Student: The target is a halobacterial output domain-containing protein from Halobacteria, possibly just one domain of it: MTQTLEADSDGVCERIVMAVATLENTEPVELPPLFEAVDPDALTAAFETTESGAERTGRIAFPYAGYDVTVEFGDEPVVTVE

The starting antibody Fv, numbered sequentially along each chain, is: VH: QVQLQESGPGLVKPSETLSLTCTVSGFSISDYMLHWVRQAPGKGLEWLGVIFGEDIKLYNTPFTSRLTISVDTSKNQFSLKLSSVTAADTAVYYCARVDGRPFAHWGQGTLVTVSS VL: EIVLTQSPDFQSVTPKEKVTITCRASQSFSKLLHWYQQKPDQSPKLLIKHASESVSGIPSRFSGSGSGTDFTLTINSLEAEDAATYYCQQGNELPITFGQGTKLEIK

This is the structural model for those sequences.
Amino acid sequence: MTQTLEADSDGVCERIVMAVATLENTEPVELPPLFEAVDPDALTAAFETTESGAERTGRIAFPYAGYDVTVEFGDEPVVTVE
Amino acid sequence: QVQLQESGPGLVKPSETLSLTCTVSGFSISDYMLHWVRQAPGKGLEWLGVIFGEDIKLYNTPFTSRLTISVDTSKNQFSLKLSSVTAADTAVYYCARVDGRPFAHWGQGTLVTVSS
Amino acid sequence: EIVLTQSPDFQSVTPKEKVTITCRASQSFSKLLHWYQQKPDQSPKLLIKHASESVSGIPSRFSGSGSGTDFTLTINSLEAEDAATYYCQQGNELPITFGQGTKLEIK
């Protein structure tokens, strides 16, 4: 099963954990810590503007708990868990 | 203290939308994965789907085109809508909450009959 | 999807006898298998979690065992109130699936 969620700087890490927990049919506390798979500050910083005020664009992809997680940021930010 | 209770119409006409609400108490719906399960008369249990938070939703494959699960956090309720119903959708519908992984808390169930 | 097949579908039993119900999974998984009791016109009640773990408020005559593909619910001295339908449920993956049920009646 694949889960796709809207993304923003507010709670992106929590939403990744919740999505994986739901796909795993387990409570979030039973999952490995997200920081072992990705720098949480990097995820949050991806939604911050540049020094010139422009939105950052791009993607961050990493494995987490047996899933492939992709965070796309920019115009239409989205998290995909598959 | 944990309680779940289903409510909604007991009779729905074919091709219409079945709509049910689960009202919970003793916990916040945003903190738990919440499920819908049904049981056709004389048959076994069938999992329909799960919601976690407001927008993390997964539906069993046969229902992906017809089923919507949603929450109303202000009322501590979550709901089920099943469109285009047929007689095959006649069942007792349960809402349920897990503790860890098993379904430890169930509503009492509500029978929905699909008939003209 | 994990298919769970229970055996038997139905059994007529005498009080105080030992009853064994089996649940076979189409795929191997560890111990994420749960057992429920359902009496007529009632919701399911959790009896055993994680294949063999007891649940508060459930009589000690109920026990579970197994792993992989083969799981067993045992009632070690059946009482008249145990007449019900019993379901296994896997919690290993979505979609969540249940066995077809085993109905126990008292002779």
């Amino acid at each position: 099963m694949t889960q796709t969620l809207e993304a923003d700087s507010d709670g992106v890490c929590e939403r990744i954990v919740m999505a994986v927990a739901t796909l795993e049919n387990t409570e979030p506390v039973e999952l490995p810590p997200l920081f072992e798979a990705v720098d949480p500050d990097a995820l949050t910083a991806a939604f911050e503007t540049t020094e010139s005020g422009a939105e950052r664009t791009g993607r961050i992809a990493f494995p987490y708990a047996g899933y492939d997680v992709t965070v796309e940021f920019g115009d239409e930010p989205v998290v995909t868990v598959e | 203290q944990v309680q779940l209770q289903e409510s909604g119409p007991g009779l729905v006409k074919p091709s219409e939308t079945l709509s049910l609400t689960c009202t919970v108490s003793g916990f916040s719906i945003s903190d738990y994965m919440l499920h819908w399960v049904r049981q056709a008369p004389g048959k076994g249990l069938e999992w329909l789907g799960v919601i976690f938070g407001e927008d993390i939703k997964l539906y069993n494959t046969p229902f992906t085109s017809r089923l919507t699960i949603s929450v109303d956090t202000s009322k501590n309720q979550f709901s089920l809508k099943l469109s285009s119903v047929t007689a095959a959708d006649t069942a007792v519908y349960y809402c349920a909450r897990v503790d860890g992984r098993p379904f430890a808390h169930w509503g009492q169930g509500t029978l929905v009959t699909v008939s003209s | 999807e994990i298919v769970l097949t229970q055996s038997p579908d139905f059994q007529s039993v005498t009080p105080k006898e030992k009853v064994t119900i089996t649940c076979r999974a189409s795929q191997s998984f560890s111990k994420l298998l749960h057992w429920y009791q359902q009496k007529p016109d009632q919701s399911p009640k959790l009896l055993i979690k994680h294949a063999s773990e007891s649940v508060s408020g459930i009589p000690s005559r109920f026990s579970g065992s197994g792993s992989g593909t083969d799981f067993t619910l045992t009632i070690n001295s059946l009482e008249a109130e145990d007449a019900a339908t019993y379901y296994c449920q896997q919690g290993n993956e979505l979609p969540i699936t249940f066995g077809q049920g085993t109905k126990l009646e008292i002779k």

Tutor: All structures and binding effects here are computed, not measured, and may be mistaken.

Student: Heavy Y59, in CDR-H2, only grazes target M1. Is Y59S a gain or a loss for binding?

Tutor: Neither, by prediction. Serine also just brushes M1, so the ring seems to add little. The starting design remains our reference.

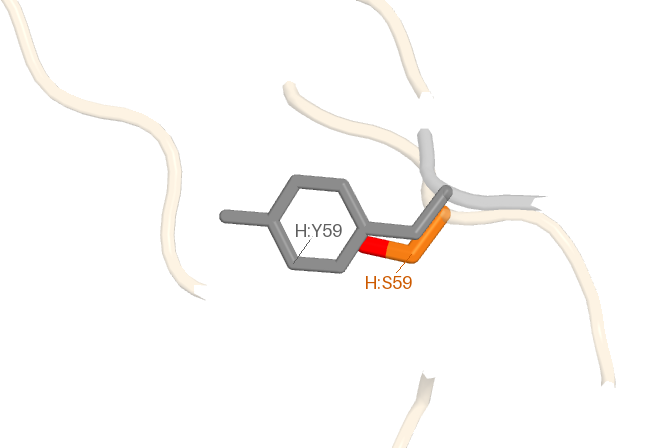
Heavy Y59S is shown with the old side chain gray and the new one orange; target residues, blue in close-ups, are too distant to appear here. Throughout, dashed lines are the polar contacts of just the one model drawn; the text follows the consensus of the predictions, so the two can differ.

Student: Light L94, in CDR-L3, rests against target M1 and N25. What does L94N do to binding?

Tutor: It is predicted to strengthen binding, and this variant becomes the reference. Asparagine keeps the M1 contact and hydrogen-bonds to target N25 and the backbone of target L23, probably satisfying polar groups that leucine cannot. Elsewhere, the heavy K57 backbone gains a hydrogen bond to target Q3, and heavy G100 pairs backbone to backbone with target E27, while heavy R101 loses its bond to target T26.

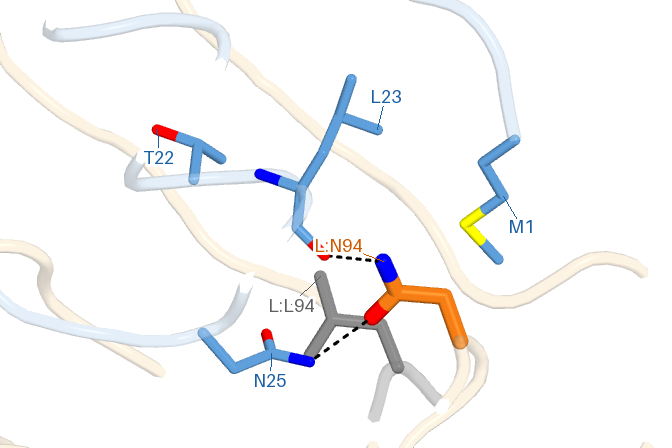
Light L94N is shown with target M1, T22, L23 and N25.

Student: Heavy V98, in CDR-H3, hardly reaches target E27. Does the V98I variant bind more tightly than the reference?

Tutor: Yes, it is modelled to bind more tightly, so V98I is carried forward. Isoleucine sits against target T26 and E27, its extra carbon probably filling space that valine leaves open.

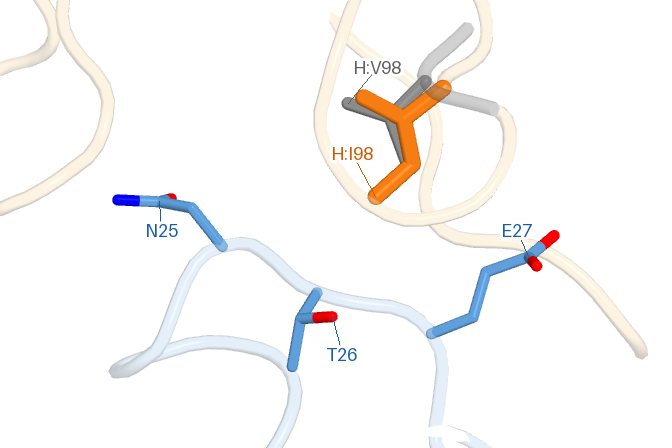
Heavy V98I is shown with target N25, T26 and E27.

Student: Heavy D99, next along the loop, lies near the like charge of target E27. What does D99K do to the strength of the complex?

Tutor: It greatly weakens the predicted complex. Lysine only skims E27, forming no salt bridge, and light N94 loses its hydrogen bond to target N25. Opposite charges ought to attract, and these contacts don't fully explain so large a loss.

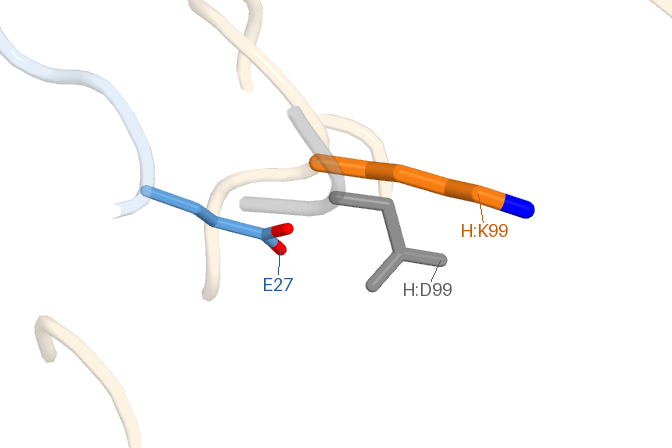
Heavy D99K is shown with target E27.

Student: Heavy F52, in CDR-H2, lies against target M18 and P28. Would the F52I variant lose grip?

Tutor: Yes, its grip is expected to loosen sharply. The variant cannot be placed reliably on the target, so its contacts are unknown. Perhaps a side chain that branches next to the backbone fits this spot poorly.

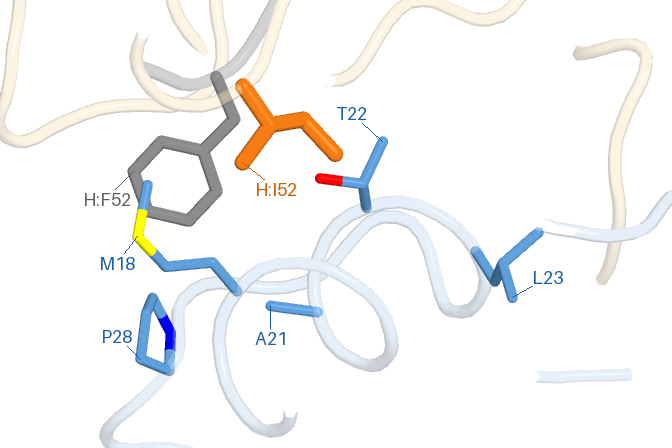
Heavy F52I, laid onto the reference's pose, is shown with target M18, A21, T22, L23 and P28.

Student: Back at heavy D99, beside the negative target E27, is D99E a gain or a loss?

Tutor: A predicted gain, and it joins the reference. Glutamate makes only glancing contact with E27, and heavy L58 comes off target T22. The longer side chain may ease repulsion while keeping a charge that suits the loop, though no new bond accounts for the gain.

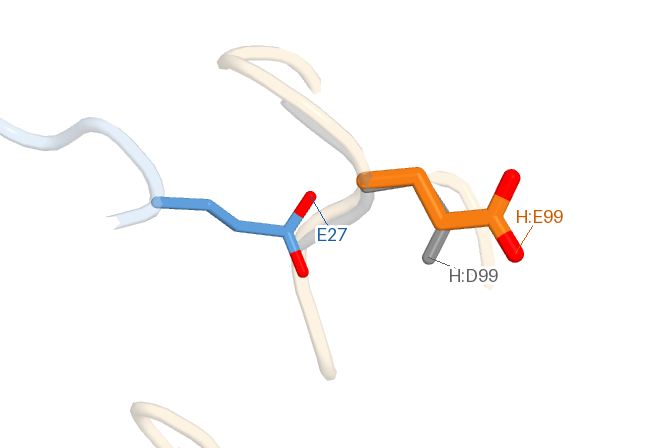
Heavy D99E is shown with target E27.

Student: Heavy I56, in CDR-H2, nestles against target L5, M18 and T22. What does I56V do to binding?

Tutor: Nothing notable; computed binding holds steady, and the reference keeps isoleucine. Valine reaches the same residues, so the extra carbon appears dispensable. Heavy M33 also picks up target N25, and heavy F52 meets target A21.

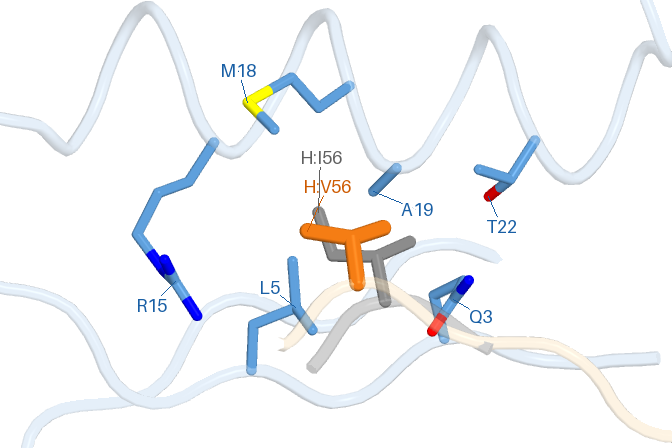
Heavy I56V is shown with target Q3, L5, R15, M18, A19 and T22.

Student: Heavy G100, in CDR-H3, hydrogen-bonds through its backbone to target T26 and E27. Does the G100E variant bind more tightly than the reference?

Tutor: No, predicted binding is far weaker. The backbone bonds survive, but heavy I98 loses contact with target E27. A side chain may crowd this turn, and this one also brings negative charge near target E27 and E30.

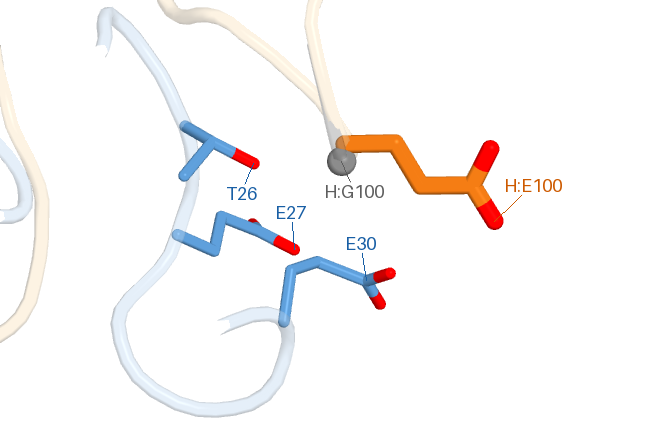
Heavy G100E is shown with target T26, E27 and E30.

Student: Light N94 touches target M1 and hydrogen-bonds to target N25 and the backbone of target L23. What does N94K do to the strength of the complex?

Tutor: It is computed to weaken it greatly. Lysine lies along M1 and N25 and bonds to the target's T22 backbone instead. Although heavy L58 gains contact with target Q3 and T22, light G91 loses its backbone bond to N25. Stripping N25 of these hydrogen bonds is the likely cost.

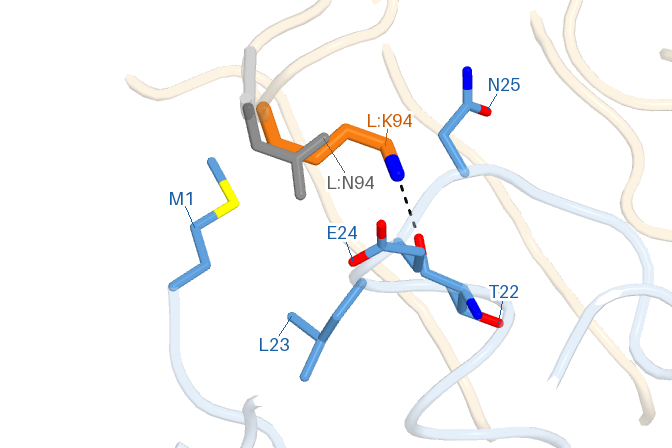
Light N94K is shown with target M1, T22, L23, E24 and N25.

Student: Returning to heavy F52, against target M18 and P28, would the F52L variant lose grip?

Tutor: No, its modelled grip stays about the same, and phenylalanine remains in the reference. Leucine keeps M18 and trades P28 for target T22, while heavy M33 reaches target N25. An aromatic ring seems unnecessary here. Leucine matches isoleucine in size but branches farther out, which suggests that shape separates their outcomes.

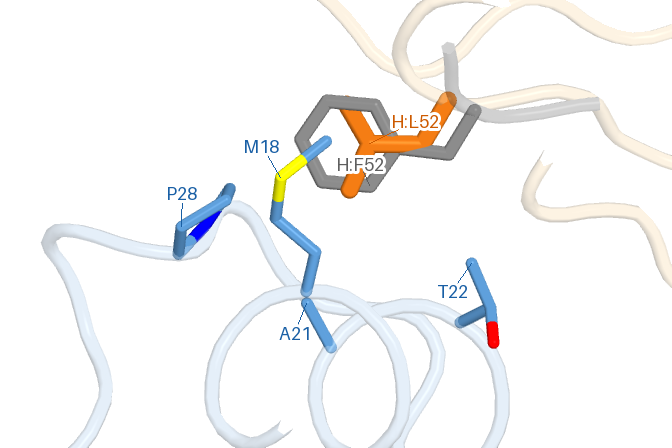
Heavy F52L is shown with target M18, A21, T22 and P28.

Student: Heavy L58, in CDR-H2, leans on target M1 and L23. Is L58K a gain or a loss?

Tutor: A large predicted loss. No dependable binding arrangement emerges, so there are no new contacts to read. A charged side chain is probably a poor partner for those hydrophobic target residues.

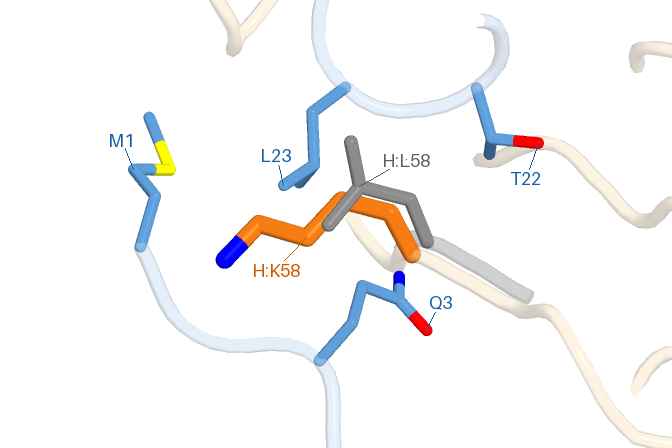
Heavy L58K is shown with target M1, Q3, T22 and L23.

Student: Heavy I98 sits against target T26 and E27. What does I98M do to binding?

Tutor: It is expected to weaken binding. Methionine settles on target N25 instead. Its long, flexible side chain is also hydrophobic, but apparently fills the space by T26 and E27 less well than compact isoleucine.

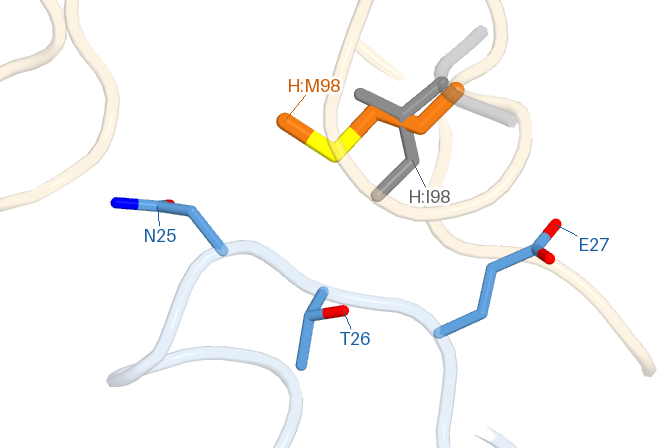
Heavy I98M is shown with target N25, T26 and E27.

Student: Heavy M33, in CDR-H1, spans target A21, T22, T26 and E27. Does the M33L variant bind more tightly than the reference?

Tutor: No, predicted binding is essentially unchanged, so methionine stays. Leucine retains only T22, while heavy F52 picks up A21. That neighbor may compensate, or methionine's wider reach may contribute little.

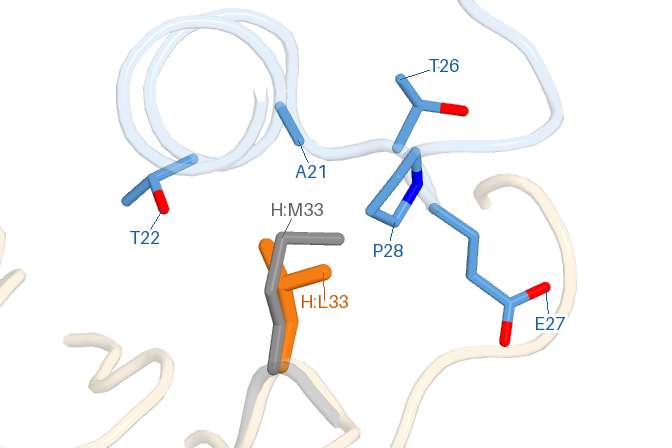
Heavy M33L is shown with target A21, T22, T26, E27 and P28.

Student: Take heavy F52 again, resting on target M18 and P28. What does F52S do to the strength of the complex?

Tutor: It weakens the modelled complex severely. Serine scarcely meets target M18 and T22. Heavy E54 gains a backbone hydrogen bond to target R15 and contact with M18, and heavy I56 now touches R15. However, heavy D55 loses its salt bridge to R15, and light G91 loses its bond to target N25. Removing the hydrophobic bulk probably leaves a gap that unsettles the surrounding interface.

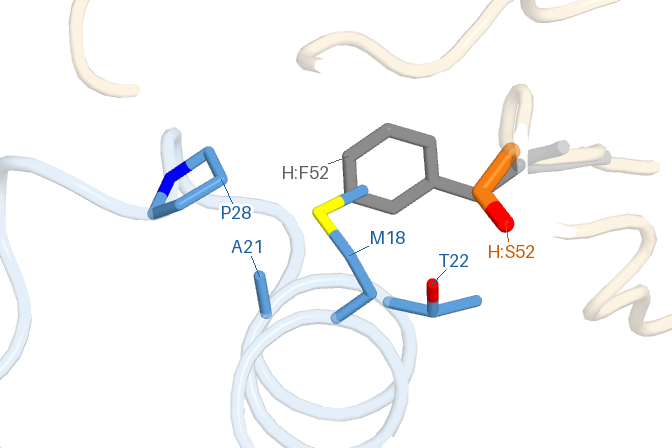
Heavy F52S is shown with target M18, A21, T22 and P28.

Student: With heavy I98 lying against target T26 and E27, would the I98Q variant lose grip?

Tutor: Yes, its grip is predicted to loosen. Glutamine hydrogen-bonds to both the side chain and backbone of target N25, and heavy L58 gains target Q3 and T22. But heavy G100 loses its bond to T26 and its backbone pairing with E27, and heavy R101 loses a salt bridge to target E24. The new bonds seem to be worth less than the interactions they displace.

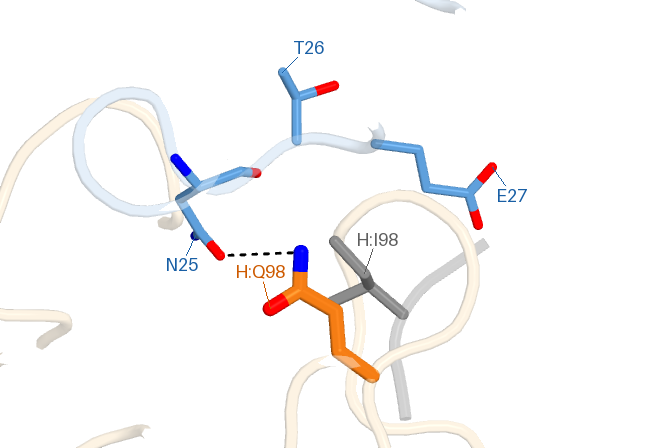
Heavy I98Q is shown with target N25, T26 and E27.

Student: Heavy G100 bonds to target T26 and E27 through its backbone. Is G100R a gain or a loss?

Tutor: A computed loss. Arginine reaches target E30 and forms a salt bridge, but those backbone bonds disappear, and heavy I98 trades target E27 for N25. The complementary charge may explain why this costs less than glutamate, yet both substitutions suggest that the turn fits best with no side chain.

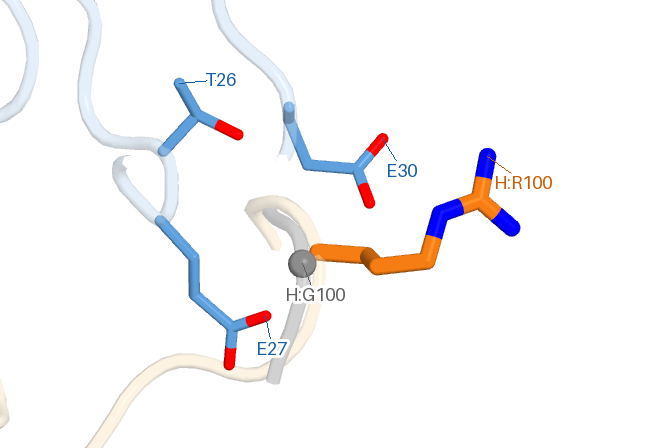
Heavy G100R is shown with target T26, E27 and E30.

Student: Heavy L58 contacts target M1 and L23. What does L58P do to binding?

Tutor: It weakens predicted binding. Proline meets target Q3 and T22 instead, and heavy F52 gains target A21 and T22. Heavy K57 loses its backbone bond to Q3, while light N94 switches from the target's L23 backbone to that of T22. Proline is nonpolar, but probably too short and rigid to stand in for leucine.

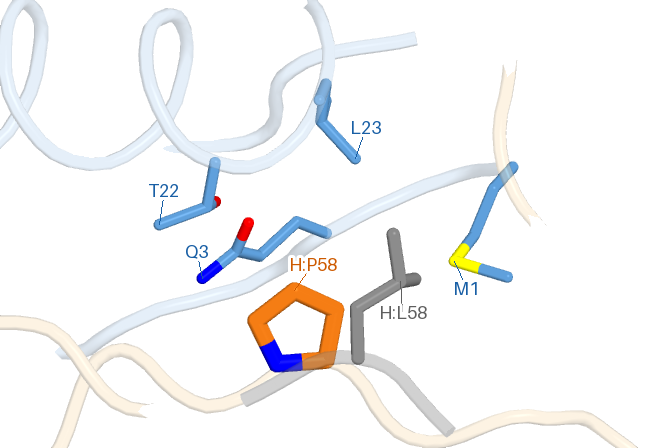
Heavy L58P is shown with target M1, Q3, T22 and L23.

Student: Which design comes out best overall?

Tutor: The one carrying light L94N, heavy V98I and heavy D99E. It is predicted to bind far better than the start, with a confidently modelled interface: VH: QVQLQESGPGLVKPSETLSLTCTVSGFSISDYMLHWVRQAPGKGLEWLGVIFGEDIKLYNTPFTSRLTISVDTSKNQFSLKLSSVTAADTAVYYCARIEGRPFAHWGQGTLVTVSS VL: EIVLTQSPDFQSVTPKEKVTITCRASQSFSKLLHWYQQKPDQSPKLLIKHASESVSGIPSRFSGSGSGTDFTLTINSLEAEDAATYYCQQGNENPITFGQGTKLEIK

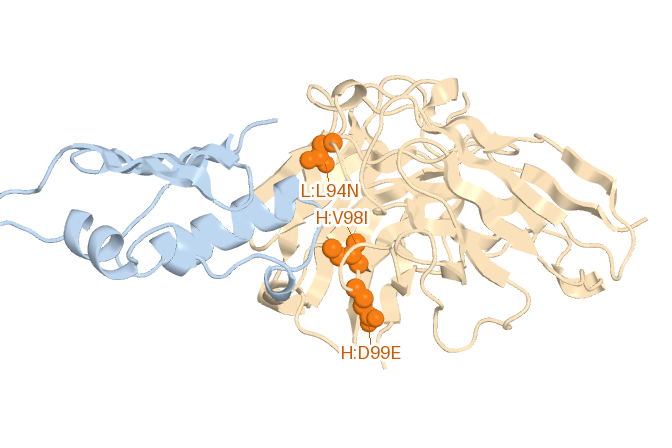
The final complex is shown with the target pale blue, the binder pale orange, and the side chains that differ from the start as orange spheres.

Student: So what does this target want from a binder?

Tutor: The predictions favor hydrophobic cover for target M1, L5, M18, T22, L23 and P28. That means phenylalanine or leucine at heavy 52, and leucine at heavy 58. Heavy 56 accepts isoleucine or valine, heavy 33 accepts methionine or leucine, and heavy 59 can do without its ring.

Around the target's N25 to E27 loop, they favor a close fit and well-placed hydrogen bonds: asparagine at light 94, isoleucine at heavy 98, glutamate at heavy 99 and glycine at heavy 100. Light G91 and I96 also hold target N25, while heavy D55 and R101 form salt bridges with target R15 and E24 respectively, though no variant tests those positions directly.

They disfavor isoleucine or serine at heavy 52, lysine or proline at heavy 58, and methionine or glutamine at heavy 98. They also argue against lysine at heavy 99 or light 94, and against a large charged residue at heavy 100. On this target, a new hydrogen bond or salt bridge is not expected to pay if it disrupts the existing bonds to that loop.